# Stepwise changes to a nanobody against an ArsC family reductase

The target was an ArsC family reductase from Pseudomonadota: MTQSVTLYGIKSCDTMRKARAWLDEHGIAYVFHDYKSQGIDAVHLRKWIKQVGWEKLLNKAGTTFRKLPEADTTNLTEERAVALMVAQPSMIKRPVLAAGDALEVGFKPDAYENFFSKA

The starting nanobody (VHH), numbered sequentially along its chain, was: EVQLVESGGGLVQPGGSLRLSCAASGFTFSKSFMSWVRQAPGKGLEWIGRISSSGTTNYNPSLKSLVTISRDNSKNTLYLQMNSLRAEDTATYYCARGAPGRYMGMAIWGQGTTVTVSS

Modelled complex:
Amino acid sequence: MTQSVTLYGIKSCDTMRKARAWLDEHGIAYVFHDYKSQGIDAVHLRKWIKQVGWEKLLNKAGTTFRKLPEADTTNLTEERAVALMVAQPSMIKRPVLAAGDALEVGFKPDAYENFFSKA
Amino acid sequence: EVQLVESGGGLVQPGGSLRLSCAASGFTFSKSFMSWVRQAPGKGLEWIGRISSSGTTNYNPSLKSLVTISRDNSKNTLYLQMNSLRAEDTATYYCARGAPGRYMGMAIWGQGTTVTVSS
Repeated sequence: MTQSVTLYGIKSCDTMRKARAWLDEHGIAYVFHDYKSQGIDAVHLRKWIKQVGWEKLLNKAGTTFRKLPEADTTNLTEERAVALMVAQPSMIKRPVLAAGDALEVGFKPDAYENFFSKA
Repeated sequence: EVQLVESGGGLVQPGGSLRLSCAASGFTFSKSFMSWVRQAPGKGLEWIGRISSSGTTNYNPSLKSLVTISRDNSKNTLYLQMNSLRAEDTATYYCARGAPGRYMGMAIWGQGTTVTVSS
């Protein structure tokens, strides 16, 4: 049976709007998972971390991360990163595109084209 | 309104070949992923394959030696070439917008064209 496509992120985000427009234009049906309203738990994040590593998922560039106390950001580990992302979903990179075991972090049109062209 | 109209079905002898067509309207065909699926009498849907907007094809492994999917963006038309047909290839054949094979779910599809393989 086929696997559903899920787009994870935050509803009111420019990059999210671009990703959704690309999917719509290319005829790709998907389910949107809003981090803010639906949350995301540690079990889910650890599955992604197995595939891409926590460093690729943690949004260190945003204001939320940069406002953290130095003690919370020094010597980061997988366990600490998961805790941060569960507590503050804005620290999870967006969008995250998932279908079965396939995962794409961030949005670029050529990356999405490649994602859906693979066998 | 999205419309997909399949044609080219009919009666063919075992070992024969047939080319099906799908006329598309109501969306930007050249940018959309397109797919073929089939349903034999009394059976579930079976994914045949898909073609990306750039022309990259992916096929159901059990059928890949028998089928070729192509598209003509200037005519908004999707094609399915079938060769070495067998009685078990008797089915209604549908074209679909999107990638319903790997990512089946909310794909839009046509009314179908019936292929009967019989002596």

All structures were computer models, and all effects on binding were predicted from them rather than measured.

Step 1. Histidine in place of Lys31 in the binder's CDR1, with isoleucine in place of Arg50 in CDR2, left predicted affinity about the same. Lys31 had formed a salt bridge with target Glu25 and a backbone hydrogen bond to target His26; histidine packed against and hydrogen-bonded to Glu25 alone. Ile50 lost arginine's hydrogen bonds to the target backbone at Phe116 and Lys118. New packing by binder Trp47 and Asn58 at the target's C-terminus may have offset these and other CDR2 losses. The starting design remained the reference, meaning the best design so far.

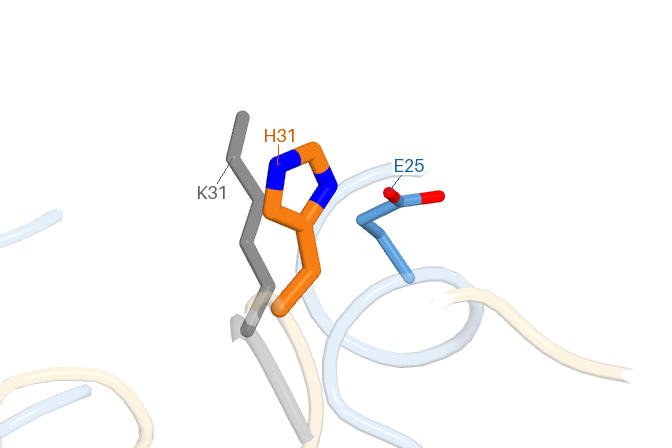
Histidine in place of Lys31 beside target Glu25, with the old side chain gray, the new one orange and the target blue. Each close-up shows one of several predicted models, with close polar atoms joined by dashes; the discussion ignores those that don't recur across predictions.

Step 2. Proline in place of Arg102, in CDR3, made no appreciable difference to predicted affinity. Arginine had formed a backbone-to-backbone hydrogen bond with target Gln3 and also bonded to the backbone of target Ala119. Proline only grazed the target's N-terminus, and binder Tyr103 lost its packing against target Val5 and Phe116. The contacts did not explain why these losses were tolerated. The change was not kept.

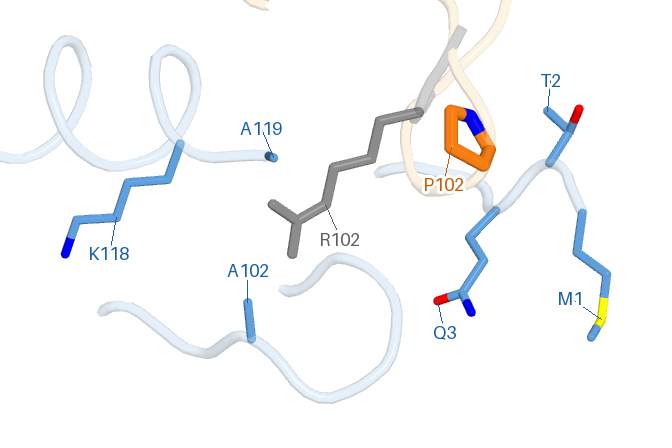
Proline in place of Arg102, with target Met1, Thr2, Gln3 and Ala119.

Step 3. Arginine in place of Ser54, in CDR2, gave a better predicted binder. Serine had scarcely reached target Glu113. Arginine packed against that residue, made a backbone hydrogen bond to it and formed a salt bridge with target Asp110. A long, positively charged side chain appeared to suit this acidic stretch of helix. This design became the reference.

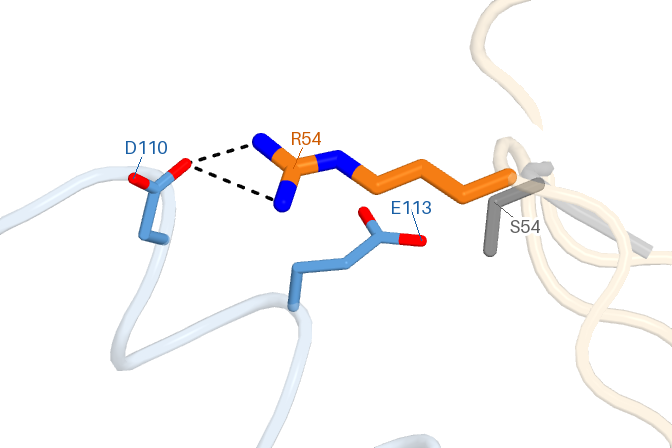
Arginine in place of Ser54, with target Asp110 and Glu113.

Step 4. With glycine in place of Pro100 and proline in place of Arg102, both in CDR3, predicted affinity was higher. Position 100 had no lasting target contact before or after, and Pro102 gave up arginine's packing and backbone hydrogen bond with target Gln3. However, binder Ala99 now packed against target Phe116. Relocating the proline may have let the loop settle differently, although the glycine was never tested alone. Both changes were carried forward.

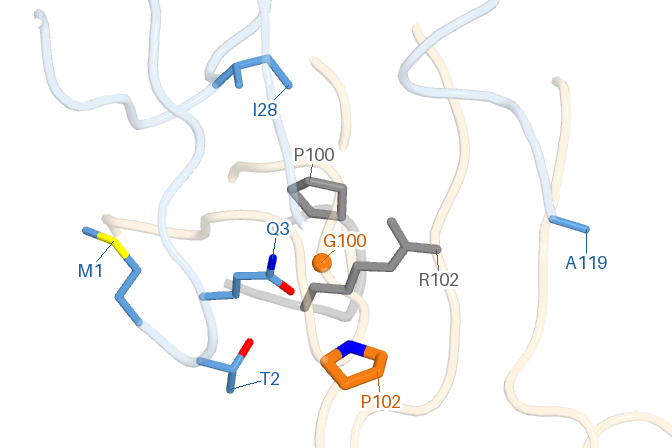
Glycine in place of Pro100 and proline in place of Arg102, with target Thr2, Gln3, Ile28 and Ala119.

Step 5. Proline in place of the binder's Ala99, in CDR3, produced a better predicted binder. Alanine had rested against target Phe116, whereas proline reached both Phe116 and Ile28. Binder Pro102 and Tyr103 also gained packing against target Gln3 and Val5, respectively, while binder Thr56 lost its packing against target Ser117. The nonpolar ring probably covered the hydrophobic patch more fully and may have steadied the loop. The reference now carried Arg54, Pro99, Gly100 and Pro102.

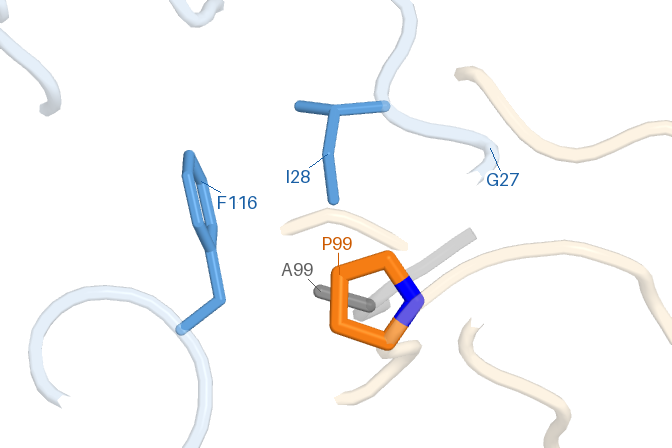
Proline in place of binder Ala99, with target Gly27, Ile28 and Phe116.

Step 6. Glutamine in place of both Phe33 in CDR1 and Pro102 in CDR3 made a far poorer predicted binder. Phe33 had packed against target His26, Ile28, Glu113 and Phe116, and Pro102 against target Gln3, each also contributing a backbone hydrogen bond. The variant could not be placed reliably on the target, so its contacts were unknown. Loss of the aromatic ring was a plausible cause, but the two changes could not be separated. Neither was kept.

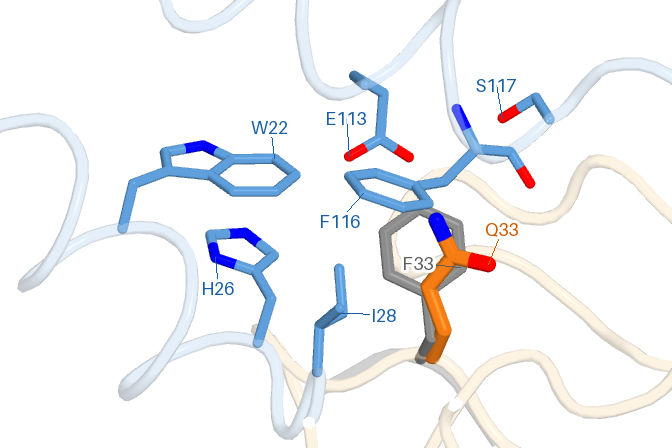
Glutamine in place of Phe33, with target His26, Ile28, Glu113 and Phe116.

Step 7. With glycine in place of Asn58, in CDR2, predicted affinity was essentially unchanged. Asparagine had hydrogen-bonded to the backbone of target Ser117, and glycine made no consistent contact. That bond seemed to contribute little, perhaps because water could satisfy the same groups. The reference retained Asn58.

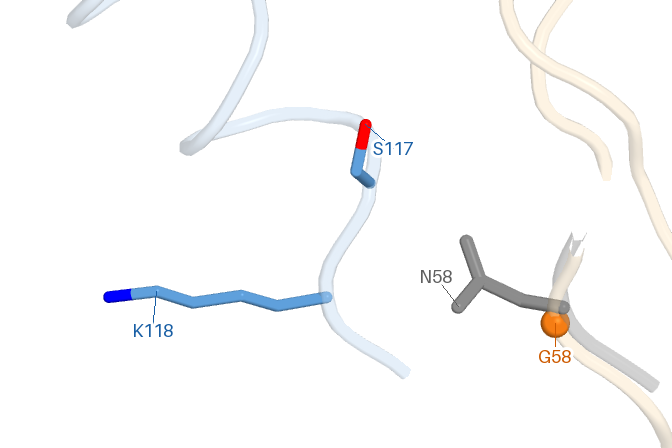
Glycine in place of Asn58, with target Ser117 and Lys118.

Step 8. Leucine in place of Arg97, in CDR3, lowered predicted affinity. Both residues packed against target Gly27, but only arginine hydrogen-bonded to the backbone of target Asp24 and Glu25. Carbonyl groups near the end of a helix are good partners for a positively charged donor, which likely explained why a nonpolar side chain fell short. Arg97 was retained.

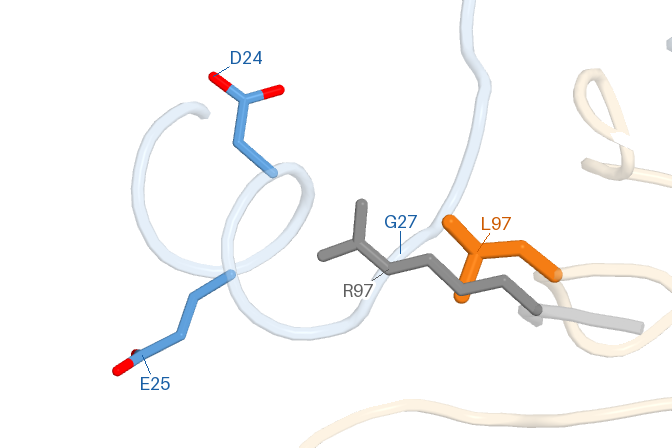
Leucine in place of Arg97, with target Asp24, Glu25 and Gly27.

Step 9. Glycine in place of Ser32, in CDR1, gave a much poorer predicted binder. Serine's hydrogen bond to the backbone of target His26 gave way to a marginal contact, and neighboring binder Phe33 stopped packing against His26. Serine may therefore have both bonded to the target and helped position the aromatic ring. The change was discarded.

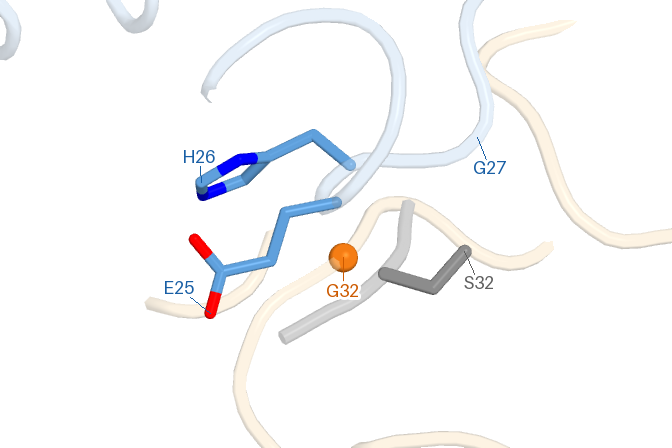
Glycine in place of Ser32, with target Glu25, His26 and Gly27.

Step 10. When methionine was put in place of Ser32, predicted affinity was much lower. Methionine packed against target Glu25 and His26, and some packing appeared elsewhere. However, the serine's hydrogen bond to His26 disappeared, as did the backbone bonds from binder Lys31 and Phe33 to that residue. The bulkier side chain seemed to displace CDR1 from a close fit that extra packing could not replace. Ser32 stayed in the reference.

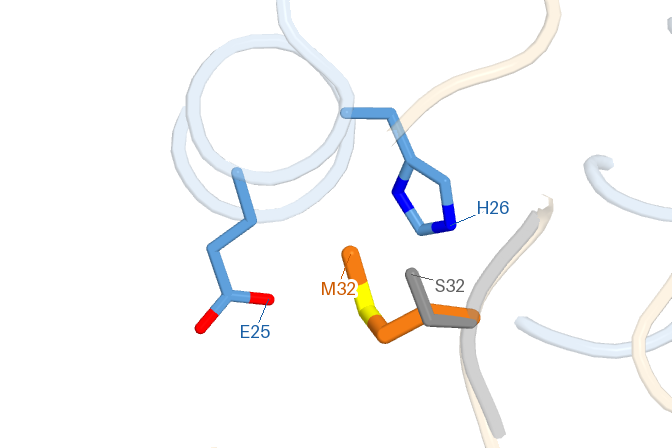
Methionine in place of Ser32 near target Glu25 and His26, with the old binder overlaid on the new pose.

Step 11. Threonine in place of Gly98 and leucine in place of Tyr103, both in CDR3, yielded a far poorer predicted binder. Tyrosine had packed against target Val5, Ala99 and Phe116, whereas leucine merely brushed target Gln3. Gly98 had lightly touched target Gly27, and threonine found no steady partner. Binder Phe33, Asn58 and Arg97 lost hydrogen bonds, although Arg54 gained one. This suggested a broad shift of the interface that could not be assigned to either change alone. Both were dropped.

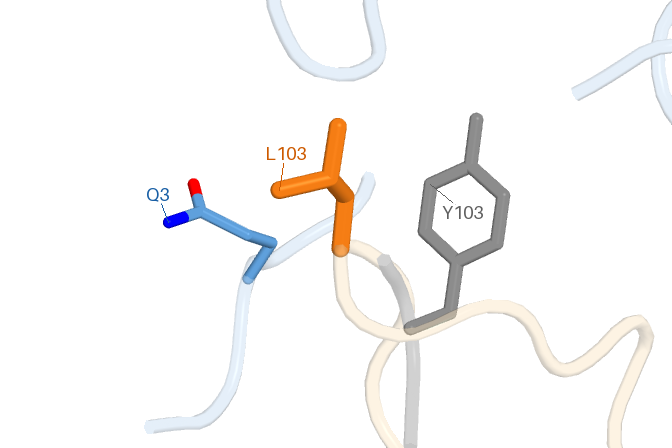
Leucine in place of Tyr103 near target Gln3, with the old binder overlaid on the new pose.

Step 12. With arginine in place of Phe33 in CDR1 and threonine in place of Gly105 in CDR3, predicted affinity was far lower. No dependable model of the complex emerged. Gly105 had hardly touched target Thr2, while Phe33 had lain against a patch that included hydrophobic target Ile28 and Phe116. A charged group would be expected to fit poorly there, consistent with step 6, but an effect of the threonine could not be excluded. The reference stood.

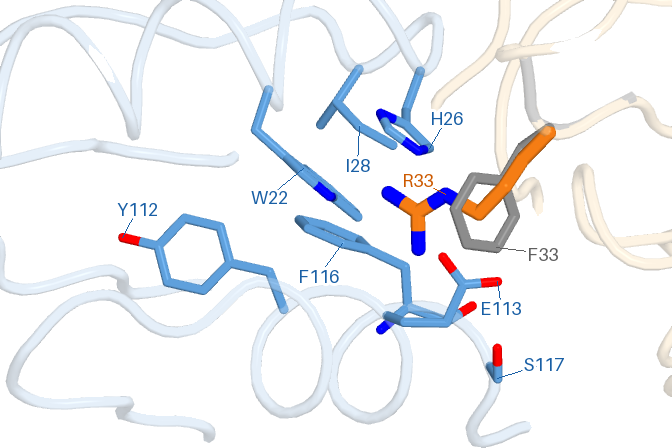
Arginine in place of Phe33 near target His26, Ile28, Glu113 and Phe116, with the variant overlaid on the earlier design's pose.

Step 13. Alanine in place of Met106, in CDR3, gave a comparable predicted binder. Methionine had packed against target Ala29, which the shorter alanine only just reached. That contact appeared to be dispensable, but removing it brought no advantage, and the reference kept Met106.

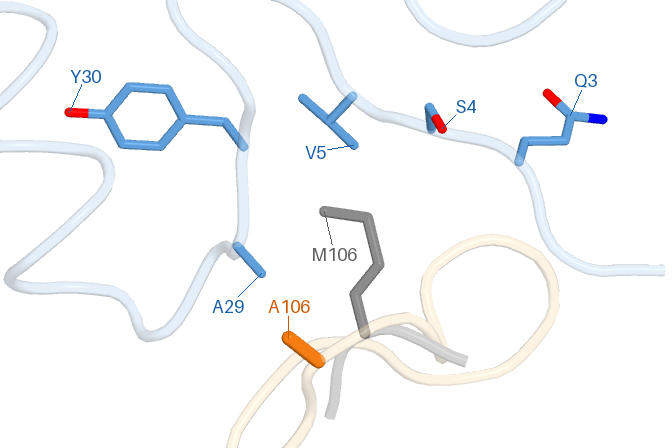
Alanine in place of Met106, with target Val5, Ala29 and Tyr30.

Step 14. Leucine in place of Gly98, together with threonine in place of Tyr103, lowered predicted affinity sharply. The binder's position on the target became too uncertain to assign contacts. Threonine may have been too small to cover target Val5, Ala99 and Phe116 as tyrosine had, or leucine may have distorted CDR3 near target Gly27. As in step 11, the two effects were confounded, and neither change was kept.

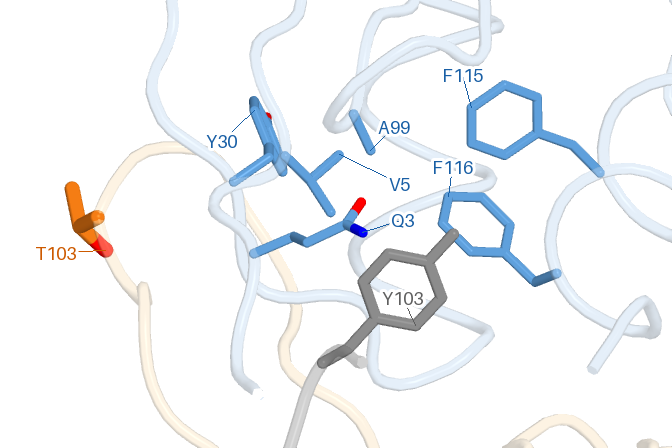
Threonine in place of Tyr103 near target Val5, Ala99 and Phe116, with the variant overlaid on the earlier design's pose.

Step 15. Tryptophan in place of Arg54 made the design a much poorer predicted binder. The indole packed against target Trp22 and Glu113, but the salt bridge to target Asp110 was gone, and binder Phe33 no longer packed against Glu113. Since arginine outperformed both serine and tryptophan, this position appeared to reward charge and reach more than bulk. Arg54 was retained.

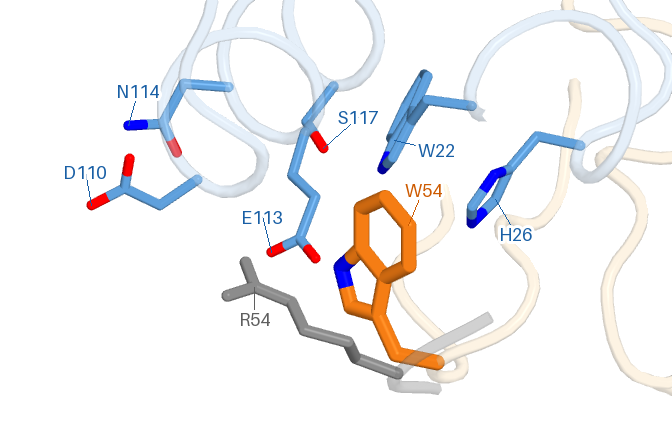
Tryptophan in place of Arg54, with target Trp22, Asp110 and Glu113.

Step 16. With glycine in place of Met106, predicted affinity stayed about level. Packing against target Ala29 dwindled to a slight touch, as it had with alanine, supporting the inference that this side chain added little. The reference was unchanged.

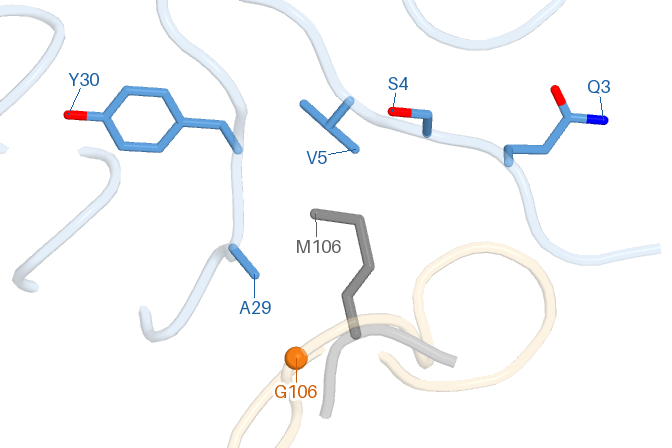
Glycine in place of Met106, with target Val5, Ala29 and Tyr30.

Step 17. Arginine in place of Asn58 and asparagine in place of Pro102 resulted in lower predicted affinity. Position 58 lost its hydrogen bond to target Ser117, and position 102 lost its packing and backbone bond with target Gln3. Binder Tyr103 exchanged target Val5 for target Ala102, while binder Met104 and Gly105 gained contacts. Because the Ser117 bond had been expendable in step 7, a rearranged CDR3 or a poorly accommodated arginine seemed the likelier cause. Neither change was carried forward.

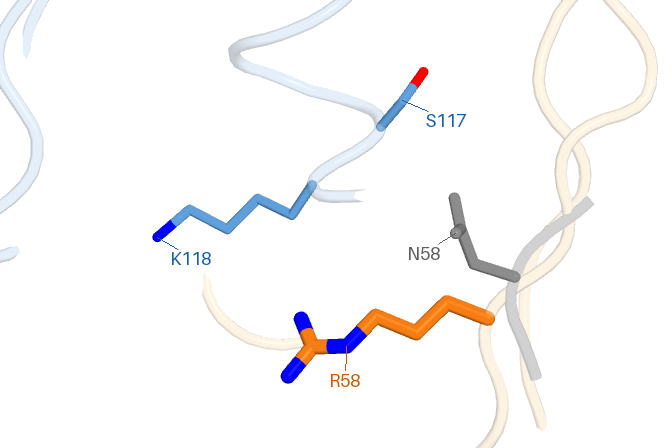
Arginine in place of Asn58, with target Ser117 and Lys118.

Step 18. The design with asparagine in place of Arg50 was a poorer predicted binder. Arginine's hydrogen bond to the backbone of target Lys118 was lost, and asparagine only skimmed target Phe116. Binder Pro102 also shifted its packing from target Gln3 to Ala119. The lost bond was probably not the whole explanation, since isoleucine had been tolerated here in step 1, albeit in an earlier design and alongside another change. Arg50 was kept.

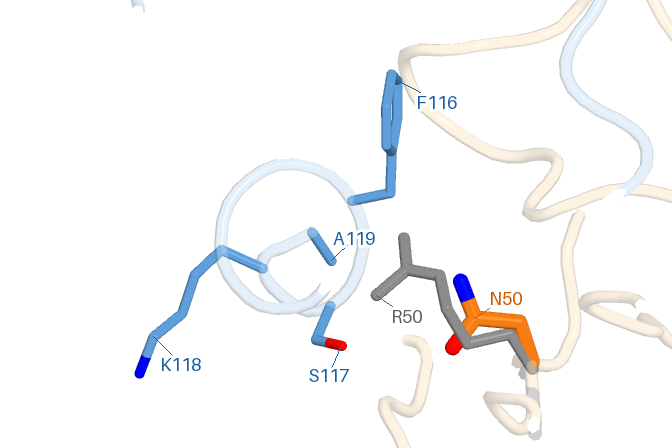
Asparagine in place of Arg50, with target Phe116, Ser117, Lys118 and Ala119.

Step 19. With aspartate in place of Ser32 and leucine in place of Tyr103, predicted affinity was far lower. Aspartate packed against target His26 but hydrogen-bonded to the backbone of target Gly27 instead. Binder Lys31 and Arg97 lost their hydrogen bonds to the target, while binder Gly105 gained one. Leucine still packed against target Ala99 and Phe116 but missed Val5. Either the disturbed polar network or the reduced hydrophobic coverage could have been responsible, and both changes were discarded.

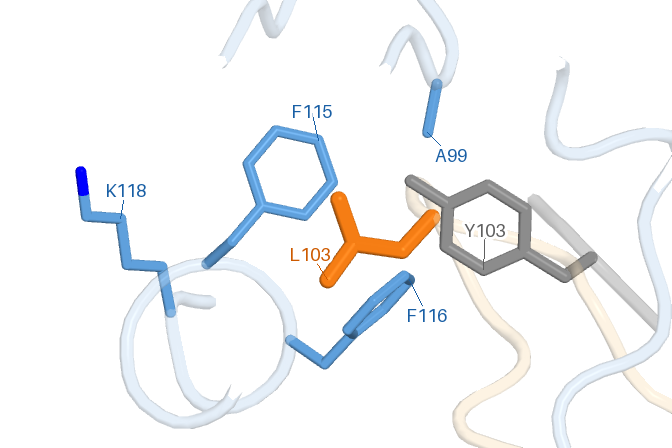
Leucine in place of Tyr103 near target Ala99, Phe115 and Phe116, with the old binder overlaid on the new pose.

The best design overall was the reference established in step 5: EVQLVESGGGLVQPGGSLRLSCAASGFTFSKSFMSWVRQAPGKGLEWIGRISSRGTTNYNPSLKSLVTISRDNSKNTLYLQMNSLRAEDTATYYCARGPGGPYMGMAIWGQGTTVTVSS

It had arginine in place of Ser54, proline in place of Ala99, glycine in place of Pro100 and proline in place of Arg102. It was a far better predicted binder than the starting nanobody, and its interface was modelled with moderate confidence.

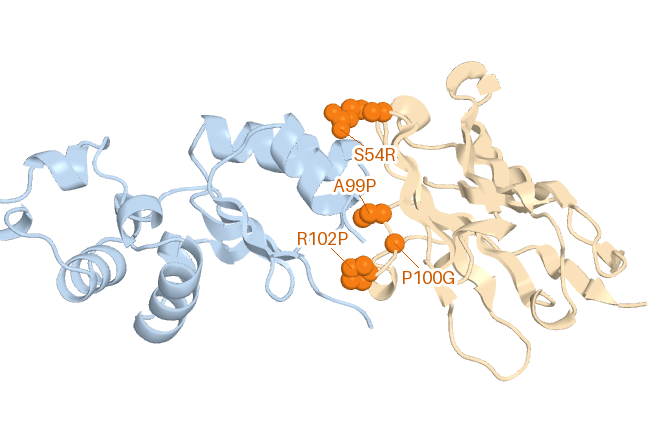
The whole final complex, with the target pale blue, the binder pale orange and side chains that differ from the start as orange spheres.

Against this target, the predictions favored nonpolar rings over the hydrophobic surface around target Phe116. Binder Phe33 and Pro99 covered it together with target Ile28, and binder Tyr103 extended the coverage to target Val5 and Ala99. Of these binder positions, only 99 was tested alone, although every design lacking Phe33 or Tyr103 fared far worse. Glycine at binder position 100 and proline at 102 were favored as a pair, possibly through loop shape.

Around that surface, the predictions favored specific polar side chains on the binder: a small serine at 32 for the backbone of target His26, arginine at 54 for target Asp110 and Glu113, and arginine at 97 for the backbone of target Asp24 and Glu25. Arginine was also preferred to asparagine at 50, whereas the side chains at 58 and 106 could each be removed at little predicted cost. The models argued against removing or enlarging the side chain at binder position 32, trading Arg54 or Arg97 for hydrophobic bulk and, on the evidence of paired changes only, putting polar residues at 33, larger ones at 98 or smaller ones at 103.